Side-chain edits at the interface of a nanobody and a PadR family regulator

The site on this PadR family transcriptional regulator from Gemmatimonadota posed a mixed chemical problem: a binder had to accommodate nonpolar and aromatic groups on helices alongside flexible, positively charged arginines, which are costly to take out of water. Every effect on binding described here, like every structure, was predicted by computation rather than measured.

Target sequence: MTALAPRDLLILAVLADGPSHGYGIIKAVEDRSEHDVLLDPANLYRCLRRMSADGWIDEVEARTGDDRRRTYRITAKGRAILRHEARRLESLLRGLRPSLAGQKR

Starting nanobody sequence: QVQLVESGGGLVQAGGSLKVSCAASGRISDDYVLAWFRQAPGKEREFVSGIFSSGFTLYADSVKGRFTISRDNTKNTVSLQMDSLKPEDTAVYYCAAGPFDRFDEDDADSMDYWGQGTQVTVSS

Predicted structure:
């Protein structure tokens, strides 16, 4: 059980909302992170290739009309990974809150 | 419109080295992958190597460790240095370019632009 890099977490979260192609994933990750996490085509390709090999996502076979872009979807395994990481992060945040109590608004 | 022109092919003995180059006549979008494919007689065109504008590289397992792809954005060229050549590397080598979100190593049809190819022949 390995913690997800922020980039991987955001990609899985985007795909949990629905299938998407490369440009859609880049834009959604940037929007969700308020532009703190930027993806370029190479970084995205590497992440998608690894996630596909690990069975976290797979490719939707949709070759209709003029849209020949590769579209990805999250698998049941990918959703389980995402859920597990979300629980880990919530636990970490809960443990941190006593250290931060009364400091910020 | 982009035109791709390969050069540098030729005959070389097994164990030798050769460099092929590809010049583009026009601006290639930063989101395009530049790639080399090859086709031996009687075989399907196969992926050899690719490079993204960021400098990230991909290699087919059969050439990993022997071939090195590089690009020069100021000269609009991509090169493939081929070392430790084997007779099975004999093929026509094609330069190709296509958008990253359609790019598929296993599908040559994912590419938008192709060169005419350059012959590489490796003799024993």
């Amino acid at each position: 059980m390995t913690a997800l890099a922020p980039r991987d977490l955001l990609i899985l979260a985007v795909l949990a909302d629905g299938p998407s192609h490369g440009y859609g994933i880049i834009k959604a990750v940037e929007d969700r992170s308020e532009h703190d996490v930027l993806l370029d085509p190479a970084n995205l390709y590497r992440c998608l290739r690894r996630m596909s090999a690990d069975g976290w996502i797979d490719e939707v076979e949709a070759r209709t009309g003029d849209d020949r872009r590769r579209t990805y979807r999250i698998t049941a395994k990918g959703r389980a990974i995402l859920r597990h990481e979300a629980r880990r992060l919530e636990s970490l945040l809960r443990g941190l809150r006593p250290s931060l109590a009364g400091q910020k608004r | 419109q982009v035109q791709l022109v390969e050069s540098g092919g030729g005959l070389v003995q097994a164990g030798g080295s050769l460099k092929v180059s590809c010049a583009a006549s026009g601006r290639i979008s930063d989101d395009y992958v530049l790639a080399w494919f090859r086709q031996a007689p009687g075989k399907e065109r196969e992926f050899v190597s690719g490079i993204f504008s960021s400098g990230f590289t991909l290699y087919a397992d059969s050439v990993k460790g022997r071939f090195t792809i590089s690009r020069d954005n100021t000269k609009n060229t991509v090169s493939l240095q081929m070392d430790s050549l084997k007779p099975e590397d004999t093929a026509v080598y094609y330069c190709a370019a296509g958008p990253f979100d359609r790019f598929d190593e296993d599908d040559a049809d994912s590419m938008d632009y192709w060169g005419q190819g350059t012959q590489v022949t490796v003799s024993s």

Residues were numbered sequentially along each chain, without an antibody numbering scheme. All edits were in the nanobody, and each candidate was compared with the parent sequence, meaning the best design up to that point.

The first candidate, L58Y+R102F, was predicted to bind worse. Binder L58 in CDR2 had rested against target Y45, and binder R102 in CDR3 against target R68 and R69. The candidate could not be placed reliably, so neither new ring could be singled out as the cause.

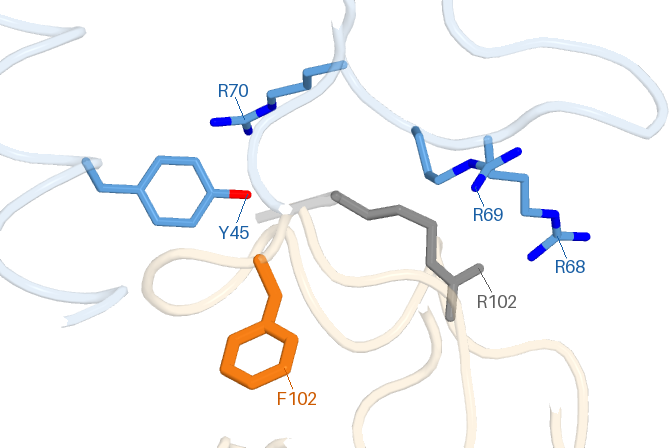
R102F near target Y45, R68, R69 and R70, with the old side chain in gray, the new one in orange and target residues in blue. These views use one predicted model apiece and draw its polar contacts as dashes; some don't hold up in repeat predictions, and the text doesn't count them.

With D31Y+F52L, predicted affinity fell. Binder D31 in CDR1 had touched target Y23, while binder F52 in CDR2 had covered target P41, A42 and Y45. Leucine may have covered that patch less fully, but the bound arrangement was uncertain and the two effects were inseparable.

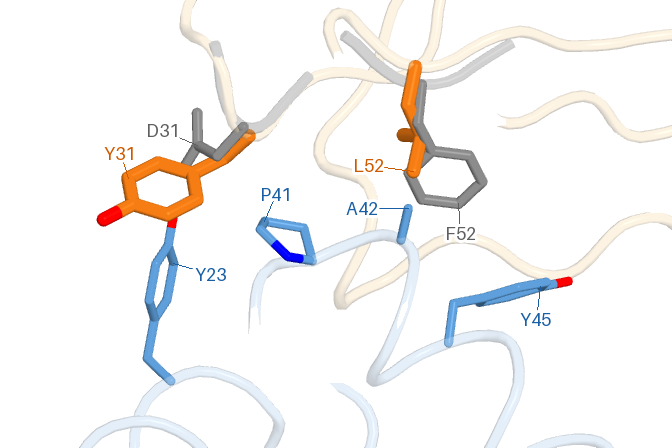
D31Y+F52L laid onto the parent's pose, with target Y23, P41, A42 and Y45.

R102Q was predicted to boost binding and was carried forward. The binder's arginine had lain against target R68 and R69, whereas glutamine touched only R68. Removing a positive charge beside this basic loop, while keeping a polar side chain, probably eased repulsion.

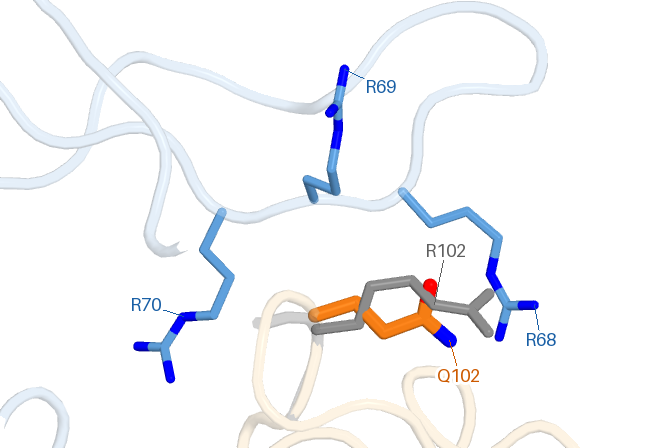
R102Q beside target R68, R69 and R70.

The calculation strongly disfavored D31H+F100L. In the parent sequence, D31 hydrogen-bonded to target Y23, and F100 in CDR3 nestled against target G22, Y23, I26 and P41. No dependable complex emerged, and disturbing either the hydrogen bond or the ring's packing could have been responsible.

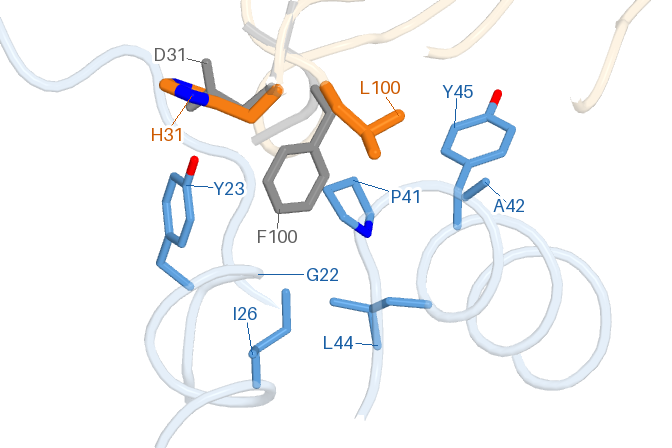
D31H+F100L laid onto the parent's pose, with target residues including G22, Y23, I26 and P41.

For F52I alone, predicted affinity was much lower. The binder's phenylalanine had spanned target P41, A42 and Y45, and with isoleucine the model settled on no clear binding mode. Since both side chains are hydrophobic, the reach and flat face of the ring seemed to matter.

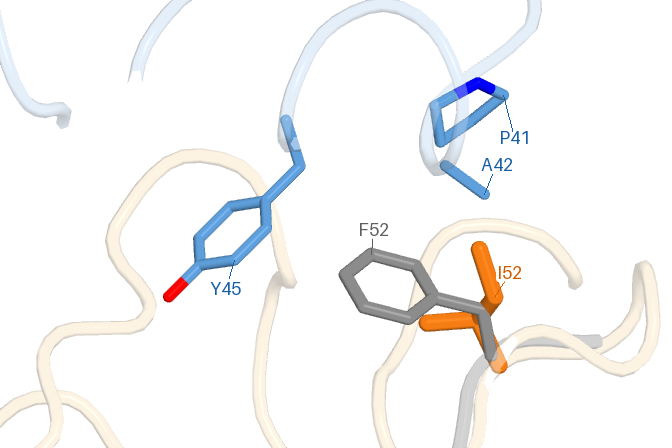
F52I laid onto the parent's pose, with target P41, A42 and Y45.

G98V+D101E, both in CDR3, raised predicted affinity, and the pair entered the parent sequence. Binder E101 kept the aspartate's hydrogen bonds to target H21 and the backbones of G22 and R70, along with its packing, and added a bond to the backbone of target Y23. The longer side chain plausibly brought its carboxylate within better reach of that backbone. Hydrogen bonds also appeared between binder E105 and target Y45 and, through backbone, between binder S110 and target R68. Position 98 had no persistent target contact before or after, but valine could have shaped the loop, so credit remained with the pair.

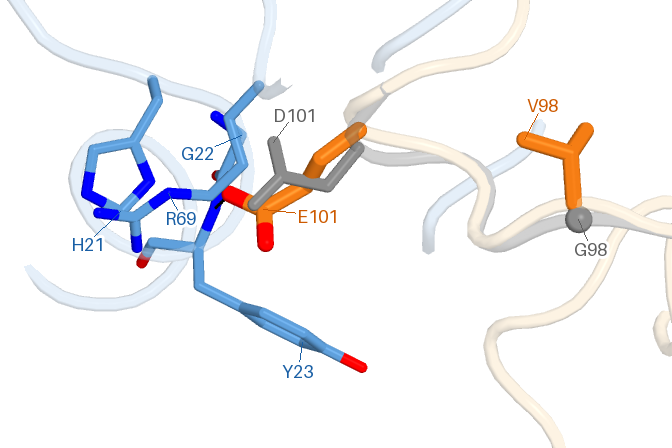
G98V+D101E with target H21, G22, Y23 and R69.

F100H was predicted to diminish binding sharply. The binder's phenylalanine had fitted against target G22, Y23, I26 and P41, and the histidine candidate had no trustworthy placement. A smaller, more polar ring was apparently a poor match for this largely nonpolar surface.

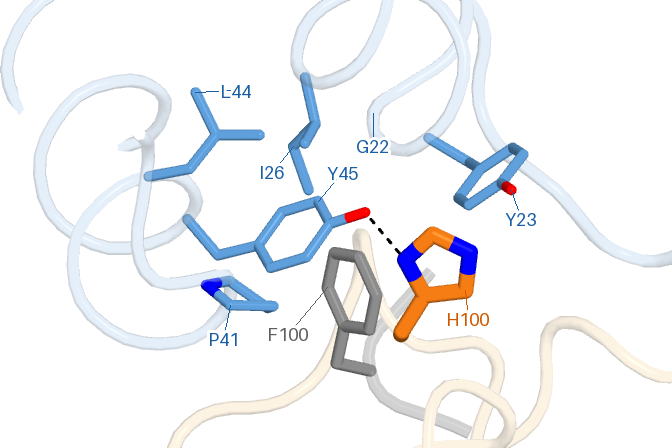
F100H among target G22, Y23, I26, P41, L44 and Y45.

Predicted affinity was lower for S53A+Q102R. Binder position 53 in CDR2 made no lasting target contact as either residue. Binder Q102 had by now formed a hydrogen bond to target R68; arginine replaced it with a close approach of like charges, and the backbone hydrogen bond between binder S110 and target R68 vanished. This agreed with the repulsion inferred earlier, although S53A may have contributed.

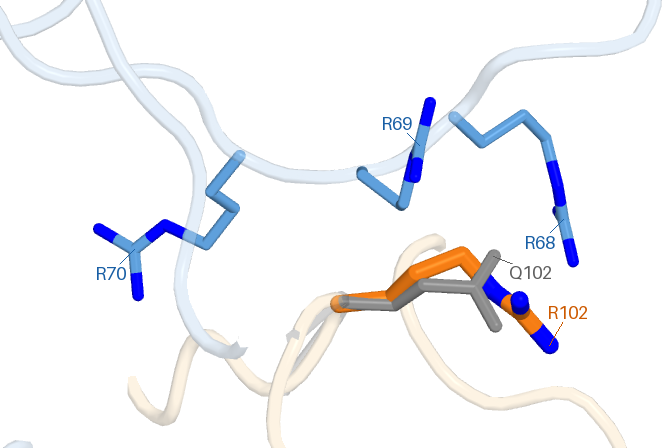
Q102R beside target R68, R69 and R70.

L58D was disfavored by the calculation. The binder traded leucine's packing against target Y45 for a hydrogen bond to that tyrosine and a salt bridge to target R49, while binder F100 lost touch with target I26. The new polar contacts apparently did not repay the lost nonpolar ones.

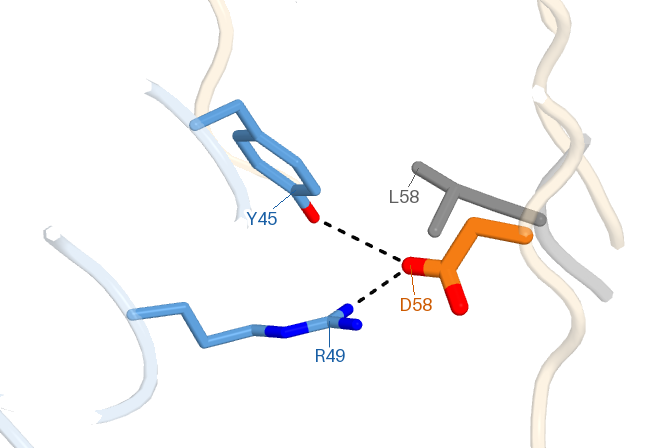
L58D with target Y45 and R49.

The candidate F52V+Q102D was predicted to bind far worse. It removed the ring lying on target P41, A42 and Y45 and the amide bonded to target R68, and its own position was unresolved. Given the result for F52I, valine alone could have explained the drop, leaving the worth of aspartate at binder position 102 unknown.

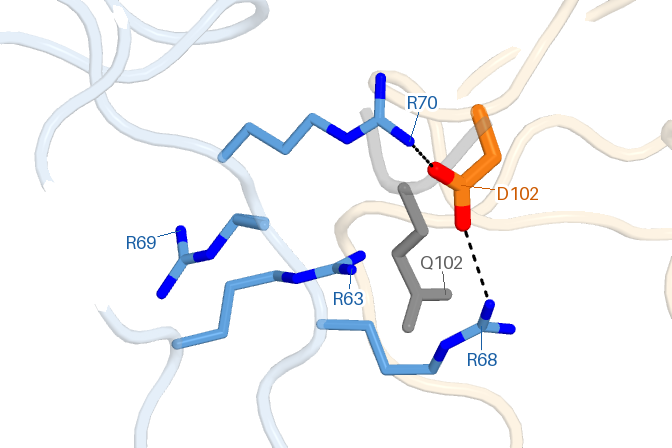
Q102D near target R63, R68, R69 and R70.

With Q102F, predicted affinity fell steeply. The new ring lay against target R68 and R69 but could not replace glutamine's hydrogen bond to R68. Binder D109 and S110 also lost their backbone hydrogen bonds with that arginine, and binder D31 left target Y23. A bulky nonpolar group seemed to unsettle the polar network around the target loop.

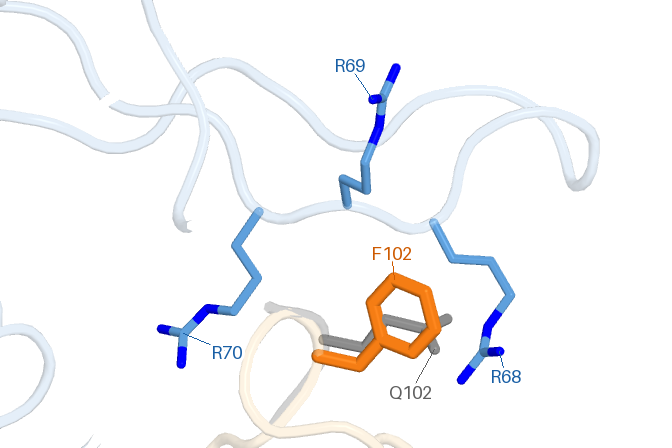
Q102F beside target R68, R69 and R70.

E105Y, in CDR3, was heavily disfavored by the calculation. The binder's glutamate had hydrogen-bonded to target Y45 and lain along target R49 in a salt bridge. The candidate's contacts could not be assigned with confidence, but loss of that charge pair, perhaps compounded by tyrosine's bulk, was a likely cause.

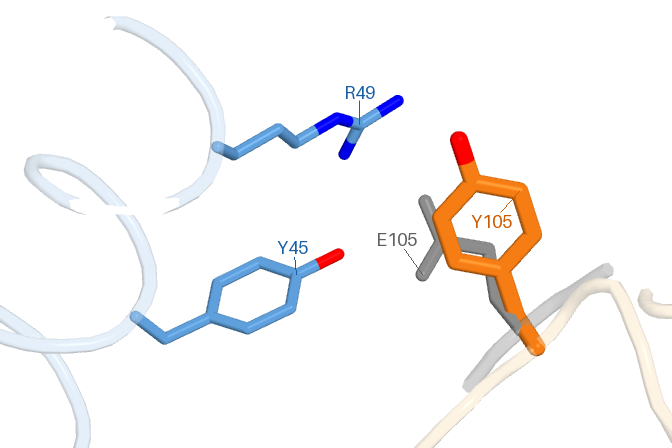
E105Y laid onto the parent's pose, with target Y45 and R49.

D112N left predicted affinity essentially unchanged and was not kept. This CDR3 residue exchanged a salt bridge with target R68 for a hydrogen bond, suggesting that a neutral polar partner served about as well here.

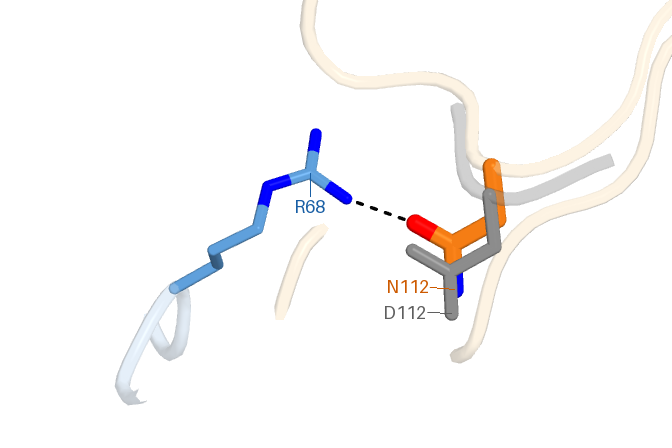
D112N next to target R68.

Predicted affinity rose greatly with F56D, which joined the parent sequence. In CDR2, the phenylalanine had leaned on target A42 and R46; aspartate still touched A42 and formed a salt bridge with R46. Binder T57 gained a backbone hydrogen bond with target R46 and binder E105 settled against target Y45, although the bond between binder S110 and target R68 was lost. Pairing the charge of target R46 appeared to be worth more than covering it with a ring.

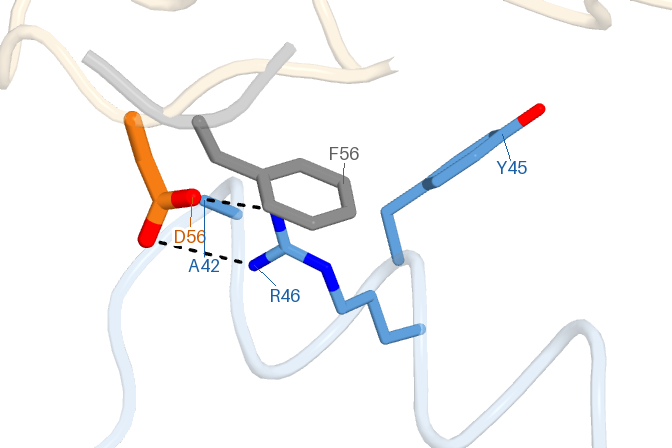
F56D with target A42, Y45 and R46.

D104G was predicted to diminish binding. This CDR3 aspartate had lain against target R70 in a salt bridge, despite the like charge of target E59 nearby, whereas glycine only grazed target Y45 and R70. Binder D106 also lost its salt bridge to target R49. A new salt bridge from binder D107 to target R70, and backbone hydrogen bonds linking binder Q102 and S110 to target R70 and R68 respectively, seemingly fell short of compensating.

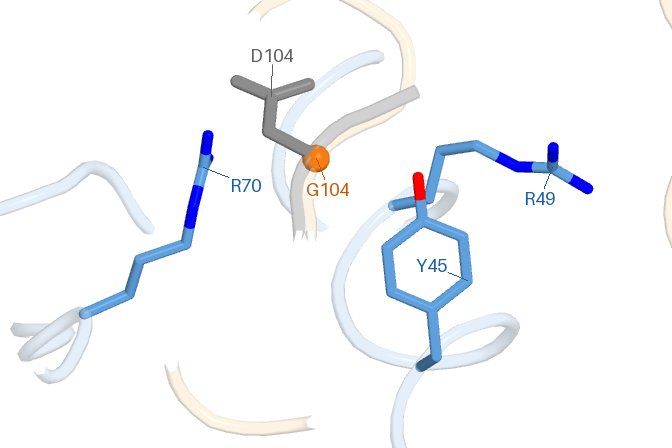
D104G near target Y45, R49 and R70.

The D56E candidate was predicted to bind about as well as the parent sequence, which retained aspartate. Both acids touched target A42 and paired with target R46, so charge seemed more important than length.

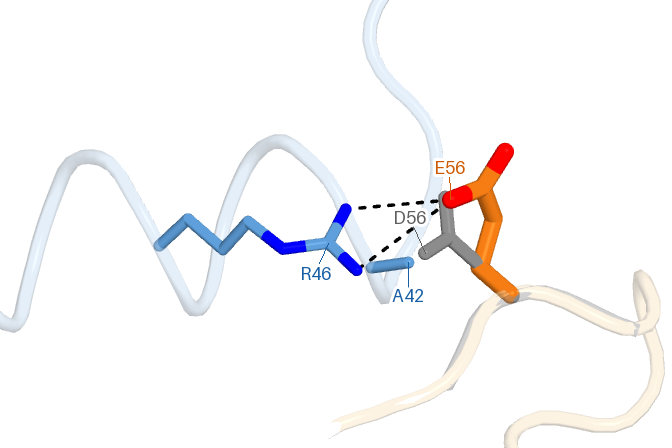
D56E with target A42 and R46.

D112E was neither favored nor disfavored by the calculation and was not adopted. The salt bridge to target R68 gave way to a glancing contact, while binder Q102 gained a hydrogen bond to the same arginine. As with D112N, this salt bridge appeared dispensable.

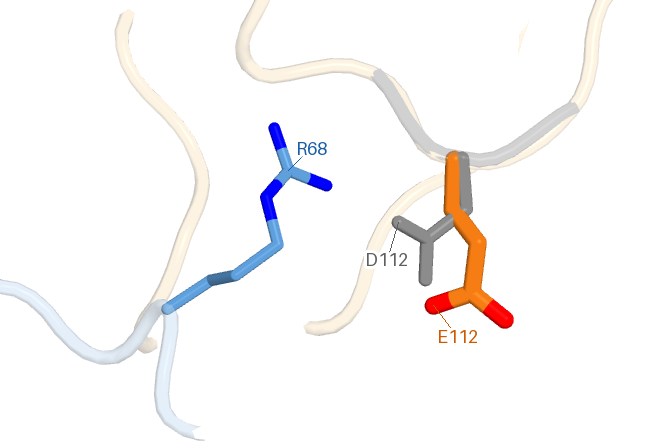
D112E next to target R68.

The best design overall carried F56D+G98V+D101E+R102Q. Its predicted affinity was far higher than that of the starting nanobody, and its interface was modelled with confidence.

Final sequence: QVQLVESGGGLVQAGGSLKVSCAASGRISDDYVLAWFRQAPGKEREFVSGIFSSGDTLYADSVKGRFTISRDNTKNTVSLQMDSLKPEDTAVYYCAAVPFEQFDEDDADSMDYWGQGTQVTVSS

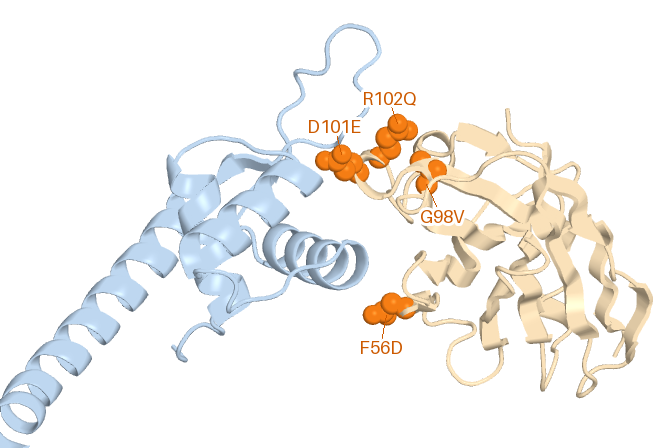
The whole final complex, with the target in pale blue, the binder in pale orange and the side chains that differ from the start as orange spheres.

Taken together, the predictions favored a nonpolar center formed by CDR2 and CDR3: phenylalanine at binder position 52 over target P41, A42 and Y45, phenylalanine at 100 against target G22, I26 and P41, and leucine at 58 on target Y45, which the unedited binder F103 also touched. Around it they favored acids facing arginines, with aspartate or glutamate at binder position 56 for target R46, glutamate at 105 for target R49 and aspartate at 104 for target R70. Glutamate at 101, tested only together with valine at 98, suited target H21 and the adjoining backbone. Beside target R68, neutral, polar glutamine did best at binder position 102, while 112 accepted aspartate, glutamate or asparagine. The calculations weighed against shrinking the rings at binder positions 52 and 100, placing arginine or phenylalanine at 102, removing the acids at 104 and 105, and giving up the packing at 58 for another salt bridge.